The target was a DUF4833 domain-containing protein from Flavobacterium.

Target sequence: MAQKDCNAYRNGKFKLVDAASKTTYLIERKGKLQTESIVGTSDKLDFIVNWIDDCTYSLTPTPKTQEFLKSDLVVYTKIIGINAKELVLVTYIKDVPNSEIEMKVQIID

Starting antibody Fv, with VH and VL each numbered sequentially: VH: EVKLEESGGGLVQPGGSMKLSCAASGFALILLYMDWVRQSPEKGLEWVAEIITSNISTAIHYAESVKGRFTVSRDDSKSSVYLQMNSLRAEDTGIYYCSGFPFVYWGQGTLVTVSA VL: QVVLTQSPGIMSASPGEKVTITCSASSSVEAIYWFQQKPGTSPKLWIYSTSKLASGVPARFRGSGSGTSYSLTISRMEAEDAATYYCQQYQKGSATFGGGTKLEIK

Folding the sequences together gives this model.
């Protein structure tokens, strides 16, 4: 099952298309840093990546990102599905019931 | 910068309808969690509804006091969340806020007055 | 449905005094959130997940508690802390706010 293969995606480039807003997000994870940006803008957000287990990681906003977001909330993400083209993720806020939401990102590198 | 702005409030008679809008700007992906909260002198802060949206999932929840009368929705082509309010009552009077990520971002509010 | 009861409803404190505001839940909750609101402004998330300070909140604030009993503490009151504070629980797709505590500076 895909859970054993999560280590291959500790680094990579991903794309998320939000059909509701027609917005494409680029996600690059490299080492302890994840950068998120919006196609067509210069805006970007940096997060510190901490892996909890093979398939689960937390994203802590850097101080600059905290100032932009007005928040230091830590978001958790679990990889629950992997195929050749996509990751299926569950994102949640720790200790907030009903905060879990599934999403898909495309693998681009 | 993430910004939320409510609009659509005003005066309405009991039994009437009104639609509120919340426009979001900035990193809208971070605002997956969007809530409506209202405030009145008698009841203070009162949660109304939540919409949680990803590219593959949607979840919607309502306070019991508004179920069947209020509907929350999201605009596919804009970063906007809506609150359709029907069968309005005097106790629905208050300042209505939209809030995101959850409860981190707040708009400035829009006043709804339900009065005969 | 969880009912949150805040105490006191209103209080005054002099600069430098320790302030404690309580929030009691009618049944056990997993966490309590605190909001600060000043007149004419929107609420601001102040403390999340019971004890974690939101961005920009001074270190003199502290949140604590578990089960049905929670509190917000200011170690030394400052004039800028005068505001109304609301506790909130958020579980199972619903949220409940306490009635608020109005904190005034003497």
């Amino acid at each position: 099952m895909a859970q054993k293969d999560c280590n291959a995606y500790r680094n990579g480039k991903f794309k998320l298309v939000d059909a509701a807003s027609k917005t494409t997000y680029l996600i690059e994870r490299k080492g302890k840093l994840q950068t998120e940006s919006i196609v067509g803008t210069s805006d970007k957000l940096d997060f510190i990546v901490n892996w909890i287990d093979d398939c689960t990681y937390s994203l802590t906003p850097t101080p600059k990102t905290q100032e932009f977001l007005k928040s230091d909330l830590v978001v958790y993400t679990k990889i629950i599905g992997i195929n050749a083209k996509e990751l299926v993720l569950v994102t949640y806020i720790k200790d907030v019931p009903n905060s879990e939401i599934e999403m898909k990102v495309q693998i681009i590198d | 910068e993430v910004k939320l702005e409510e609009s659509g409030g005003g005066l309405v008679q009991p039994g009437g309808s009104m639609k509120l809008s919340c426009a979001a700007s900035g990193f809208a992906l971070i605002l997956l969690y969007m809530d409506w909260v209202r405030q009145s002198p008698e009841k203070g802060l009162e949660w109304v509804a939540e919409i949680i949206t990803s590219n593959i999932s949607t979840a919607i929840h309502y306070a019991e006091s508004v179920k069947g009368r209020f509907t929350v929705s999201r605009d596919d082509s804009k970063s906007s969340v809506y609150l359709q309010m029907n069968s309005l009552r005097a106790e629905d009077t208050g300042i209505y806020y939209c809030s995101g990520f959850p409860f981190v971002y707040w708009g400035q509010g829009t006043l709804v007055t339900v009065s005969a | 449905q969880v009912v949150l009861t805040q105490s006191p409803g209103i209080m005054s404190a002099s600069p430098g005094e320790k302030v404690t505001i309580t929030c009691s839940a009618s049944s056990s909750v997993e966490a309590i959130y605190w909001f600060q609101q000043k007149p004419g402004t929107s609420p601001k998330l102040w403390i999340y997940s019971t004890s974690k300070l939101a961005s920009g909140v001074p270190a003199r604030f502290r949140g604590s508690g578990s089960g049905t009993s929670y509190s917000l503490t200011i170690s030394r009151m400052e004039a800028e802390d005068a505001a109304t504070y609301y506790c909130q629980q958020y579980q199972k797709g619903s949220a409940t706010f306490g009635g608020g505590t109005k904190l005034e500076i003497k």

Every structure and outcome here came from a computed prediction of the interface, and none was checked by experiment.

The first candidate combined VH I30T with VL L53F and was predicted to bind more weakly than the starting design. VH Ile30, in CDR-H1, only grazed target Leu69, as did the smaller, more polar threonine. In CDR-L2, leucine and phenylalanine at VL 53 were equally marginal neighbors of target Asp72. These contacts did not explain the decline, and neither swap could be singled out.

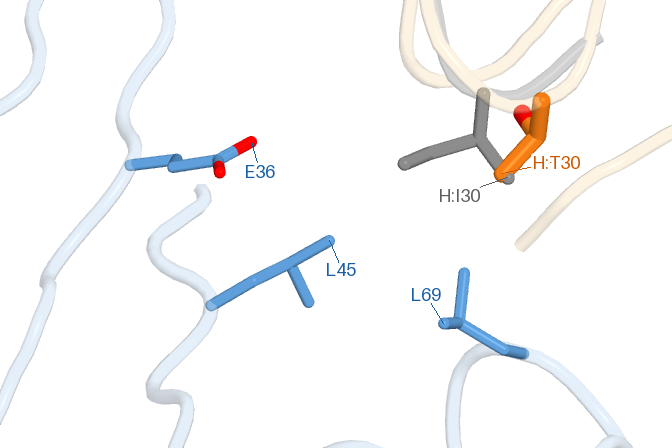
VH I30T near target Glu36, Leu45 and Leu69, with the old side chain in gray, the new one in orange and target residues in blue. Throughout, dashed lines are the polar contacts of just the one model drawn; the text counts only contacts that most of the models share.

With VH Y33F, in CDR-H1, predicted affinity decreased sharply. The tyrosine had rested against target Ser99 and Ile101 and hydrogen-bonded to the Ser99 backbone. Phenylalanine, lacking the hydroxyl, kept the packing but lost the bond.

The binder also shifted on the target. VH Phe27 left target Ser37 and Phe68, VH Ser54 left target Ile101, and VH Asp76 came close to another negative charge, target Asp18. Although VH Asn55 gained a hydrogen bond to the target Val17 backbone, the rearrangement may have cost more than the missing hydroxyl itself.

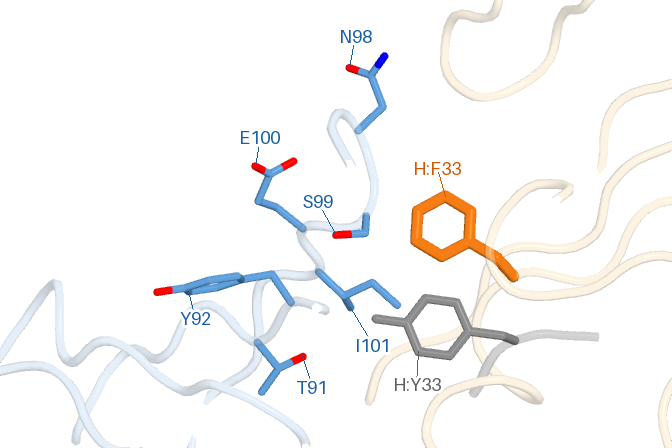
VH Y33F beside target Asn98, Ser99, Glu100 and Ile101.

The calculation disfavored VH L29R, another CDR-H1 swap. Leucine had packed against target Leu16 and Tyr25, with its backbone hydrogen-bonded to Tyr25. Arginine gave these up for a salt bridge with target Glu36. A charge pair on a long, flexible side chain was probably poor compensation for that hydrophobic fit, and the starting sequence remained the working design.

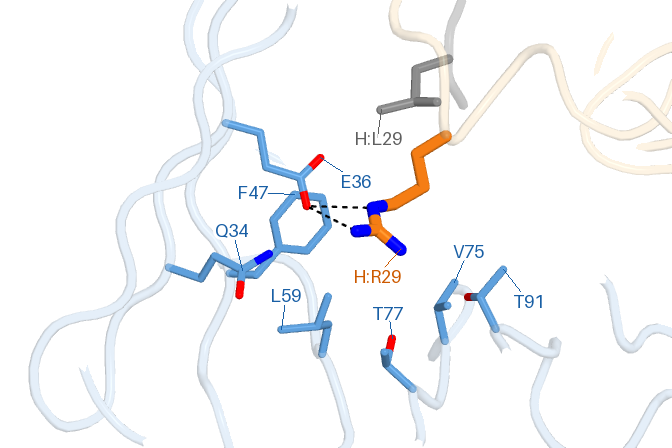
VH L29R with target residues including Gln34, Glu36, Phe47 and Val75.

VH P102L, in CDR-H3, came out ahead in the prediction. Proline had only brushed target Ile93, whereas leucine settled against target Ser99. Elsewhere, VL Glu30 gained a hydrogen bond to target Asn98, while VH Ser54 and VL Tyr33 lost their packing with target Ile101 and Val96, respectively. Leucine reaches farther than proline and leaves the backbone freer, and either property might have helped it meet this target loop. The swap entered the working design.

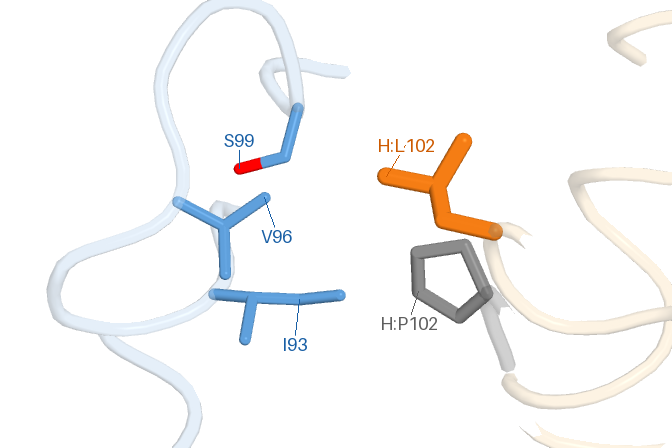
VH P102L among target Ile93, Val96 and Ser99.

Predicted affinity was essentially unchanged by VL S49G. This CDR-L2 serine had hydrogen-bonded to the backbone of target Asp95, a residue that glycine hardly reached. VL Tyr33 regained target Val96, while VH Ser54 lost contact with target Met103 and VH Phe101 with target Ile93. Either the serine's bond was worth little or the changes offset one another. The working design kept its serine.

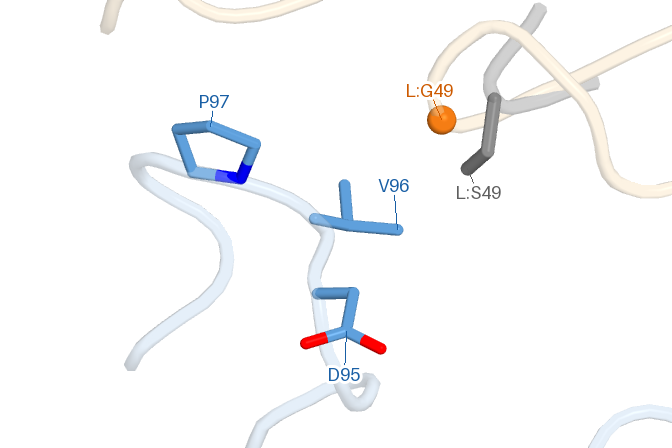
VL S49G next to target Asp95, Val96 and Pro97.

The next candidate, VL K92L in CDR-L3, came out behind. Lysine had donated a hydrogen bond to the backbone of target Glu100, which a leucine side chain cannot do, and the replacement leaned on target Asn98 instead.

Other contacts were reshuffled. Target Ile101 regained VH Ser54 but lost VH Leu32 and Tyr33, and VH Phe101 left target Ile93. Meanwhile, VH Leu102 reached target Val96, and VL Tyr33 bonded to the target Asp95 backbone. The lost polar contact plausibly contributed to the weaker prediction, though so much movement left the cause uncertain.

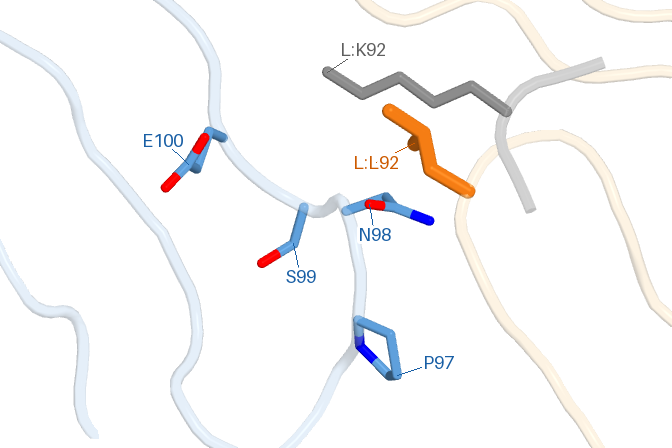
VL K92L alongside the target stretch from Pro97 to Glu100.

VH F27H/A28D was strongly disfavored by the calculation. In the working design, Phe27 of CDR-H1 lay against target Tyr25, Glu36 and Leu45, while VH Ala28 just skimmed Tyr25. The candidate could not be placed reliably on the target, so its new contacts were unknown. Histidine is more polar than phenylalanine, and aspartate would add negative charge in the vicinity of target Glu36. Either might have upset this patch, but their effects could not be separated.

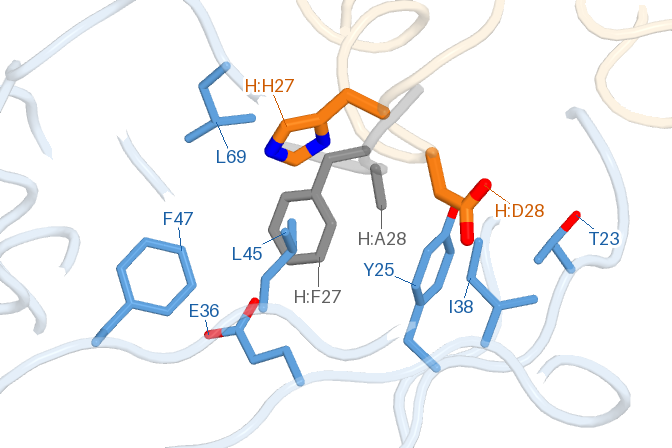
VH F27H/A28D laid onto the earlier design's pose, near target Tyr25, Glu36, Ile38 and Leu45.

VL Q91H, in CDR-L3, was predicted to bind more weakly. Glutamine had made only glancing contact with target Asn98, and histidine formed a hydrogen bond to it. That apparent gain left the result unexplained, and showed that an added hydrogen bond did not guarantee a better prediction. Glutamine stayed.

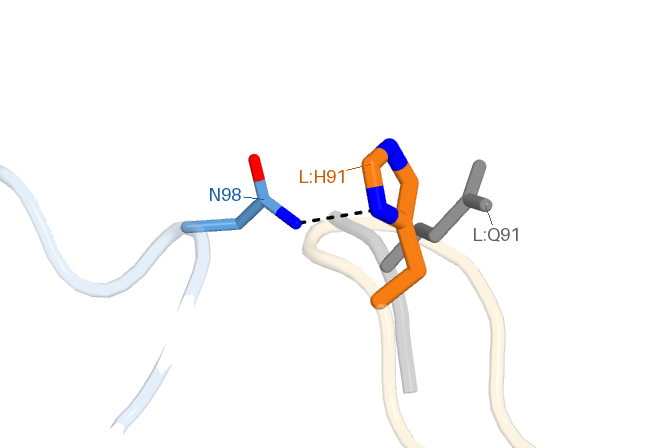
VL Q91H beside target Asn98.

VH Y33F was then tried on the working design carrying VH Leu102, and predicted affinity increased. Locally, the change was the same as before: the ring stayed against target Ser99 and Ile101, and the hydrogen bond to the Ser99 backbone disappeared. This time, however, VL Tyr33 gained packing with target Val96, and VL Tyr90 with target Asn98.

Only VH P102L distinguished the two backgrounds. Since that leucine also touched target Ser99, it may have steadied the region enough to make the hydroxyl dispensable. The value of this swap depended on the sequence around it, and here VH Phe33 was carried forward.

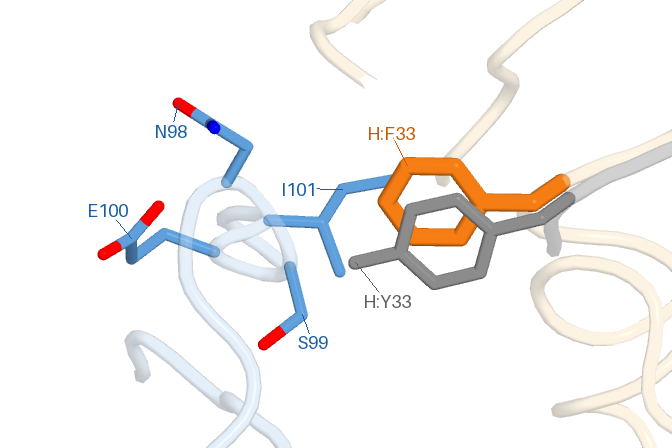
VH Y33F with target Asn98, Ser99, Glu100 and Ile101.

VL A31V, in CDR-L1, came out about level in the prediction. The larger valine turned alanine's faint contact with target Pro97 into proper packing, but VH Phe101 lost its contact with target Leu73. One hydrophobic contact may simply have been traded for another, and the swap was not adopted.

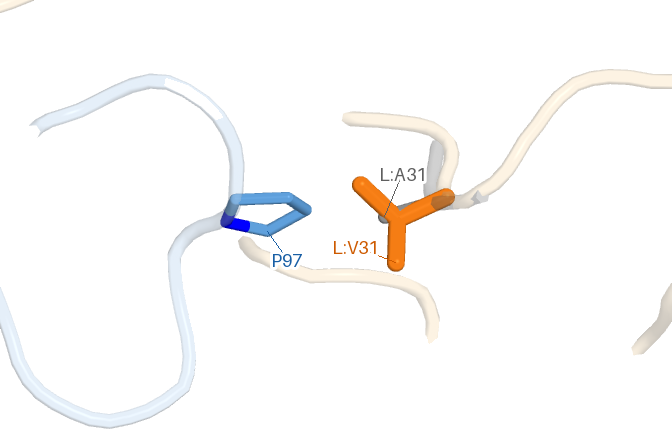
VL A31V next to target Pro97.

The candidate with VH S54P/Y105D fell far behind in the prediction. Ser54, in CDR-H2, had sat against target Ile101 and Met103 and hydrogen-bonded to the Glu102 backbone. Tyr105, in CDR-H3, had bonded to the backbone of target Leu69. No dependable arrangement of the new complex emerged. Proline lacks both a hydroxyl and a backbone NH, so it probably suited the target strand poorly, while aspartate lacks tyrosine's reach. Either swap, or both, could have been responsible.

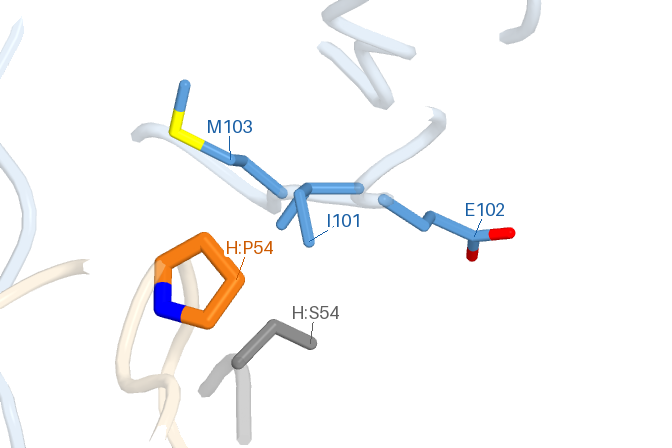
VH S54P beside target Ile101, Glu102 and Met103.

VL Y33V, in CDR-L1, was expected to hurt binding. The tyrosine had rested on target Val96, but valine found no consistent partner. The hydrogen bond from VL Glu30 to target Asn98 also vanished, as did the packing of VH Ser54 with target Met103. Valine, though hydrophobic, was apparently too short to cross the gap that the ring had spanned.

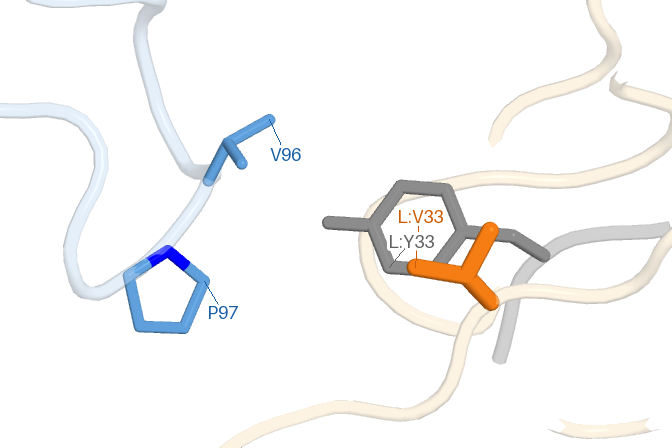
VL Y33V near target Val96 and Pro97.

Pairing VH L32G with VL A31V gave a candidate predicted to bind more tightly. In CDR-H1, glycine surrendered nearly all of leucine's contact with target Ile101, while VL Val31 again fitted against target Pro97 more fully than alanine had. Further gains appeared elsewhere: VH Asn55 hydrogen-bonded to the target Val17 backbone, and in the framework, VH Arg74 formed a salt bridge with target Asp18 and VH Asp76 met target Ala20.

Because VL A31V alone had been neutral on the same working design, the improvement seemed to need the glycine, whether by itself or together with the valine. Removing a bulky side chain may have let VH settle closer to target residues 17 to 20. Both swaps joined the working design.

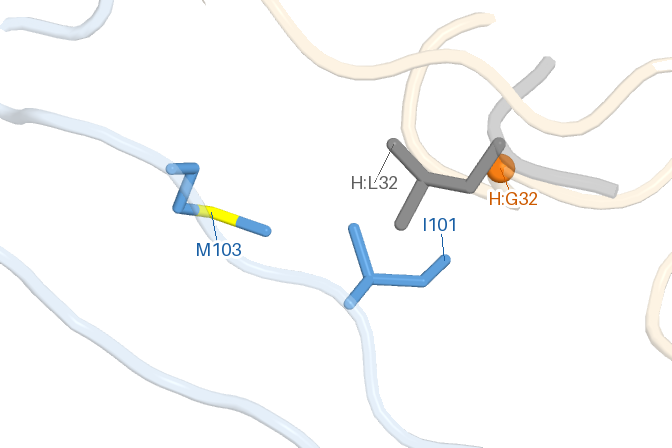
VH L32G with target Ile101 and Met103.

Predicted affinity decreased with VH Y105S. This CDR-H3 tyrosine had both lain against target Leu69 and hydrogen-bonded to its backbone. Serine made no lasting contact with the target, and VL Glu30 lost its bond to target Asn98. Keeping a hydroxyl was not enough, probably because the ring was needed to carry it to the target helix and to cover the leucine.

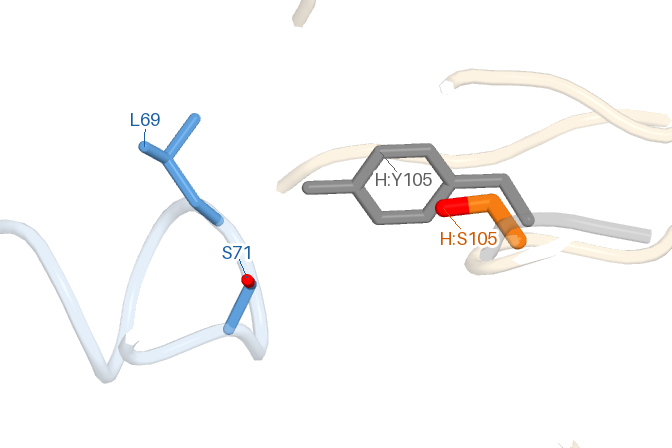
VH Y105S near target Leu69 and Ser71.

VH L102P, which restored the original CDR-H3 proline, was predicted to bind much more weakly. Packing against target Ser99 gave way to a slight touch on Ile93, and VH Asn55 lost its bond to the target Val17 backbone. A new salt bridge between VL Lys92 and target Glu100 did not make up the difference. The large drop fitted the idea that later swaps, particularly VH Y33F, relied on the leucine.

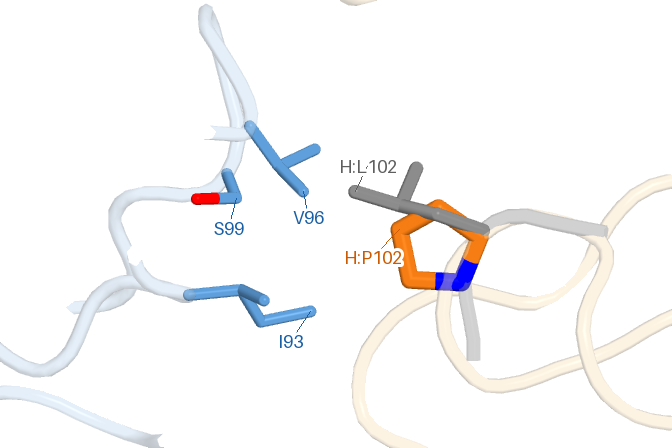
VH L102P among target Ile93, Val96 and Ser99.

The calculation heavily disfavored VH N55L, in CDR-H2. Asparagine had touched target Leu16 while hydrogen-bonding to the backbones of Val17 and Lys104, linking two target strands. Leucine, similar in size but nonpolar, retained only the Leu16 contact. Packing was also lost between VH Phe27 and target Glu36, VH Ile52 and target Ile101, and VH Ile56 and target Met103. The amide's bonds had probably helped to hold this whole part of VH in position.

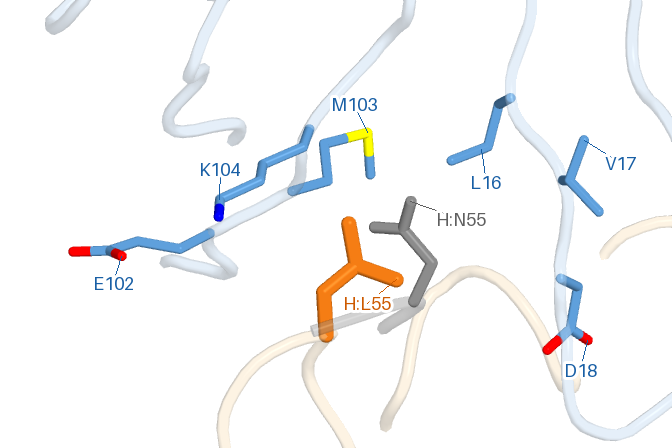
VH N55L with target Leu16 to Asp18 and Glu102 to Lys104.

The best design overall carried VH L32G/Y33F/P102L and VL A31V. It was predicted to bind far more tightly than the starting Fv, and its interface was modelled with confidence.

Final sequence: VH: EVKLEESGGGLVQPGGSMKLSCAASGFALILGFMDWVRQSPEKGLEWVAEIITSNISTAIHYAESVKGRFTVSRDDSKSSVYLQMNSLRAEDTGIYYCSGFLFVYWGQGTLVTVSA VL: QVVLTQSPGIMSASPGEKVTITCSASSSVEVIYWFQQKPGTSPKLWIYSTSKLASGVPARFRGSGSGTSYSLTISRMEAEDAATYYCQQYQKGSATFGGGTKLEIK

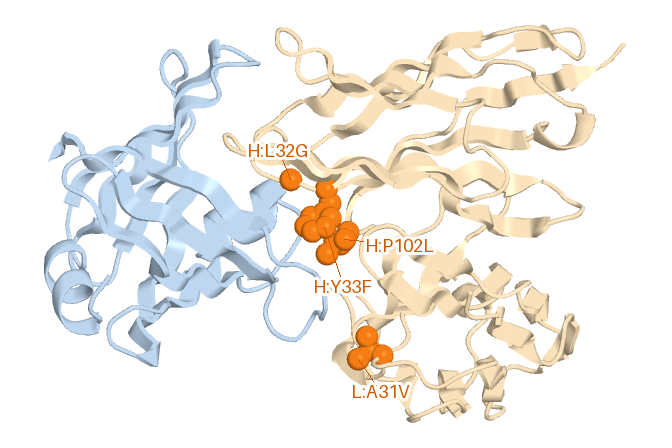
The whole final complex, with the target in pale blue, the binder in pale orange and the side chains that differ from the start as orange spheres.

Taken together, the predictions favored hydrophobic packing on the target's strands, supported by hydrogen bonds to its backbone. In CDR-H1, that meant an aromatic VH Phe27 against target Glu36, Ser37, Ile38 and Leu45, and a nonpolar VH Leu29 against target Tyr25. In CDR-H2, it meant small polar side chains, with VH Asn55 bonding to target Val17 and Lys104 and VH Ser54 to target Glu102, although positions 27 and 54 were changed only in paired swaps. VH Ile52 and Ile56 covered the target strand from Ile101 to Lys104, and VH Arg74 paired with target Asp18, but these were never varied.

Around target residues 95 to 101, the calculation preferred leucine at VH 102 and, with that leucine present, phenylalanine at VH 33. It also favored glycine at VH 32 alongside valine at VL 31, and the polar VL Gln91 and Lys92. Tyrosines at VL 33 and VH 105 supplied the reach to target Val96 and Leu69, respectively.

The changes to avoid, by these predictions, were shortening those tyrosines, returning proline to VH 102, putting arginine at VH 29, and replacing the backbone-bonding side chains at VH 55 or VL 92 with nonpolar leucine.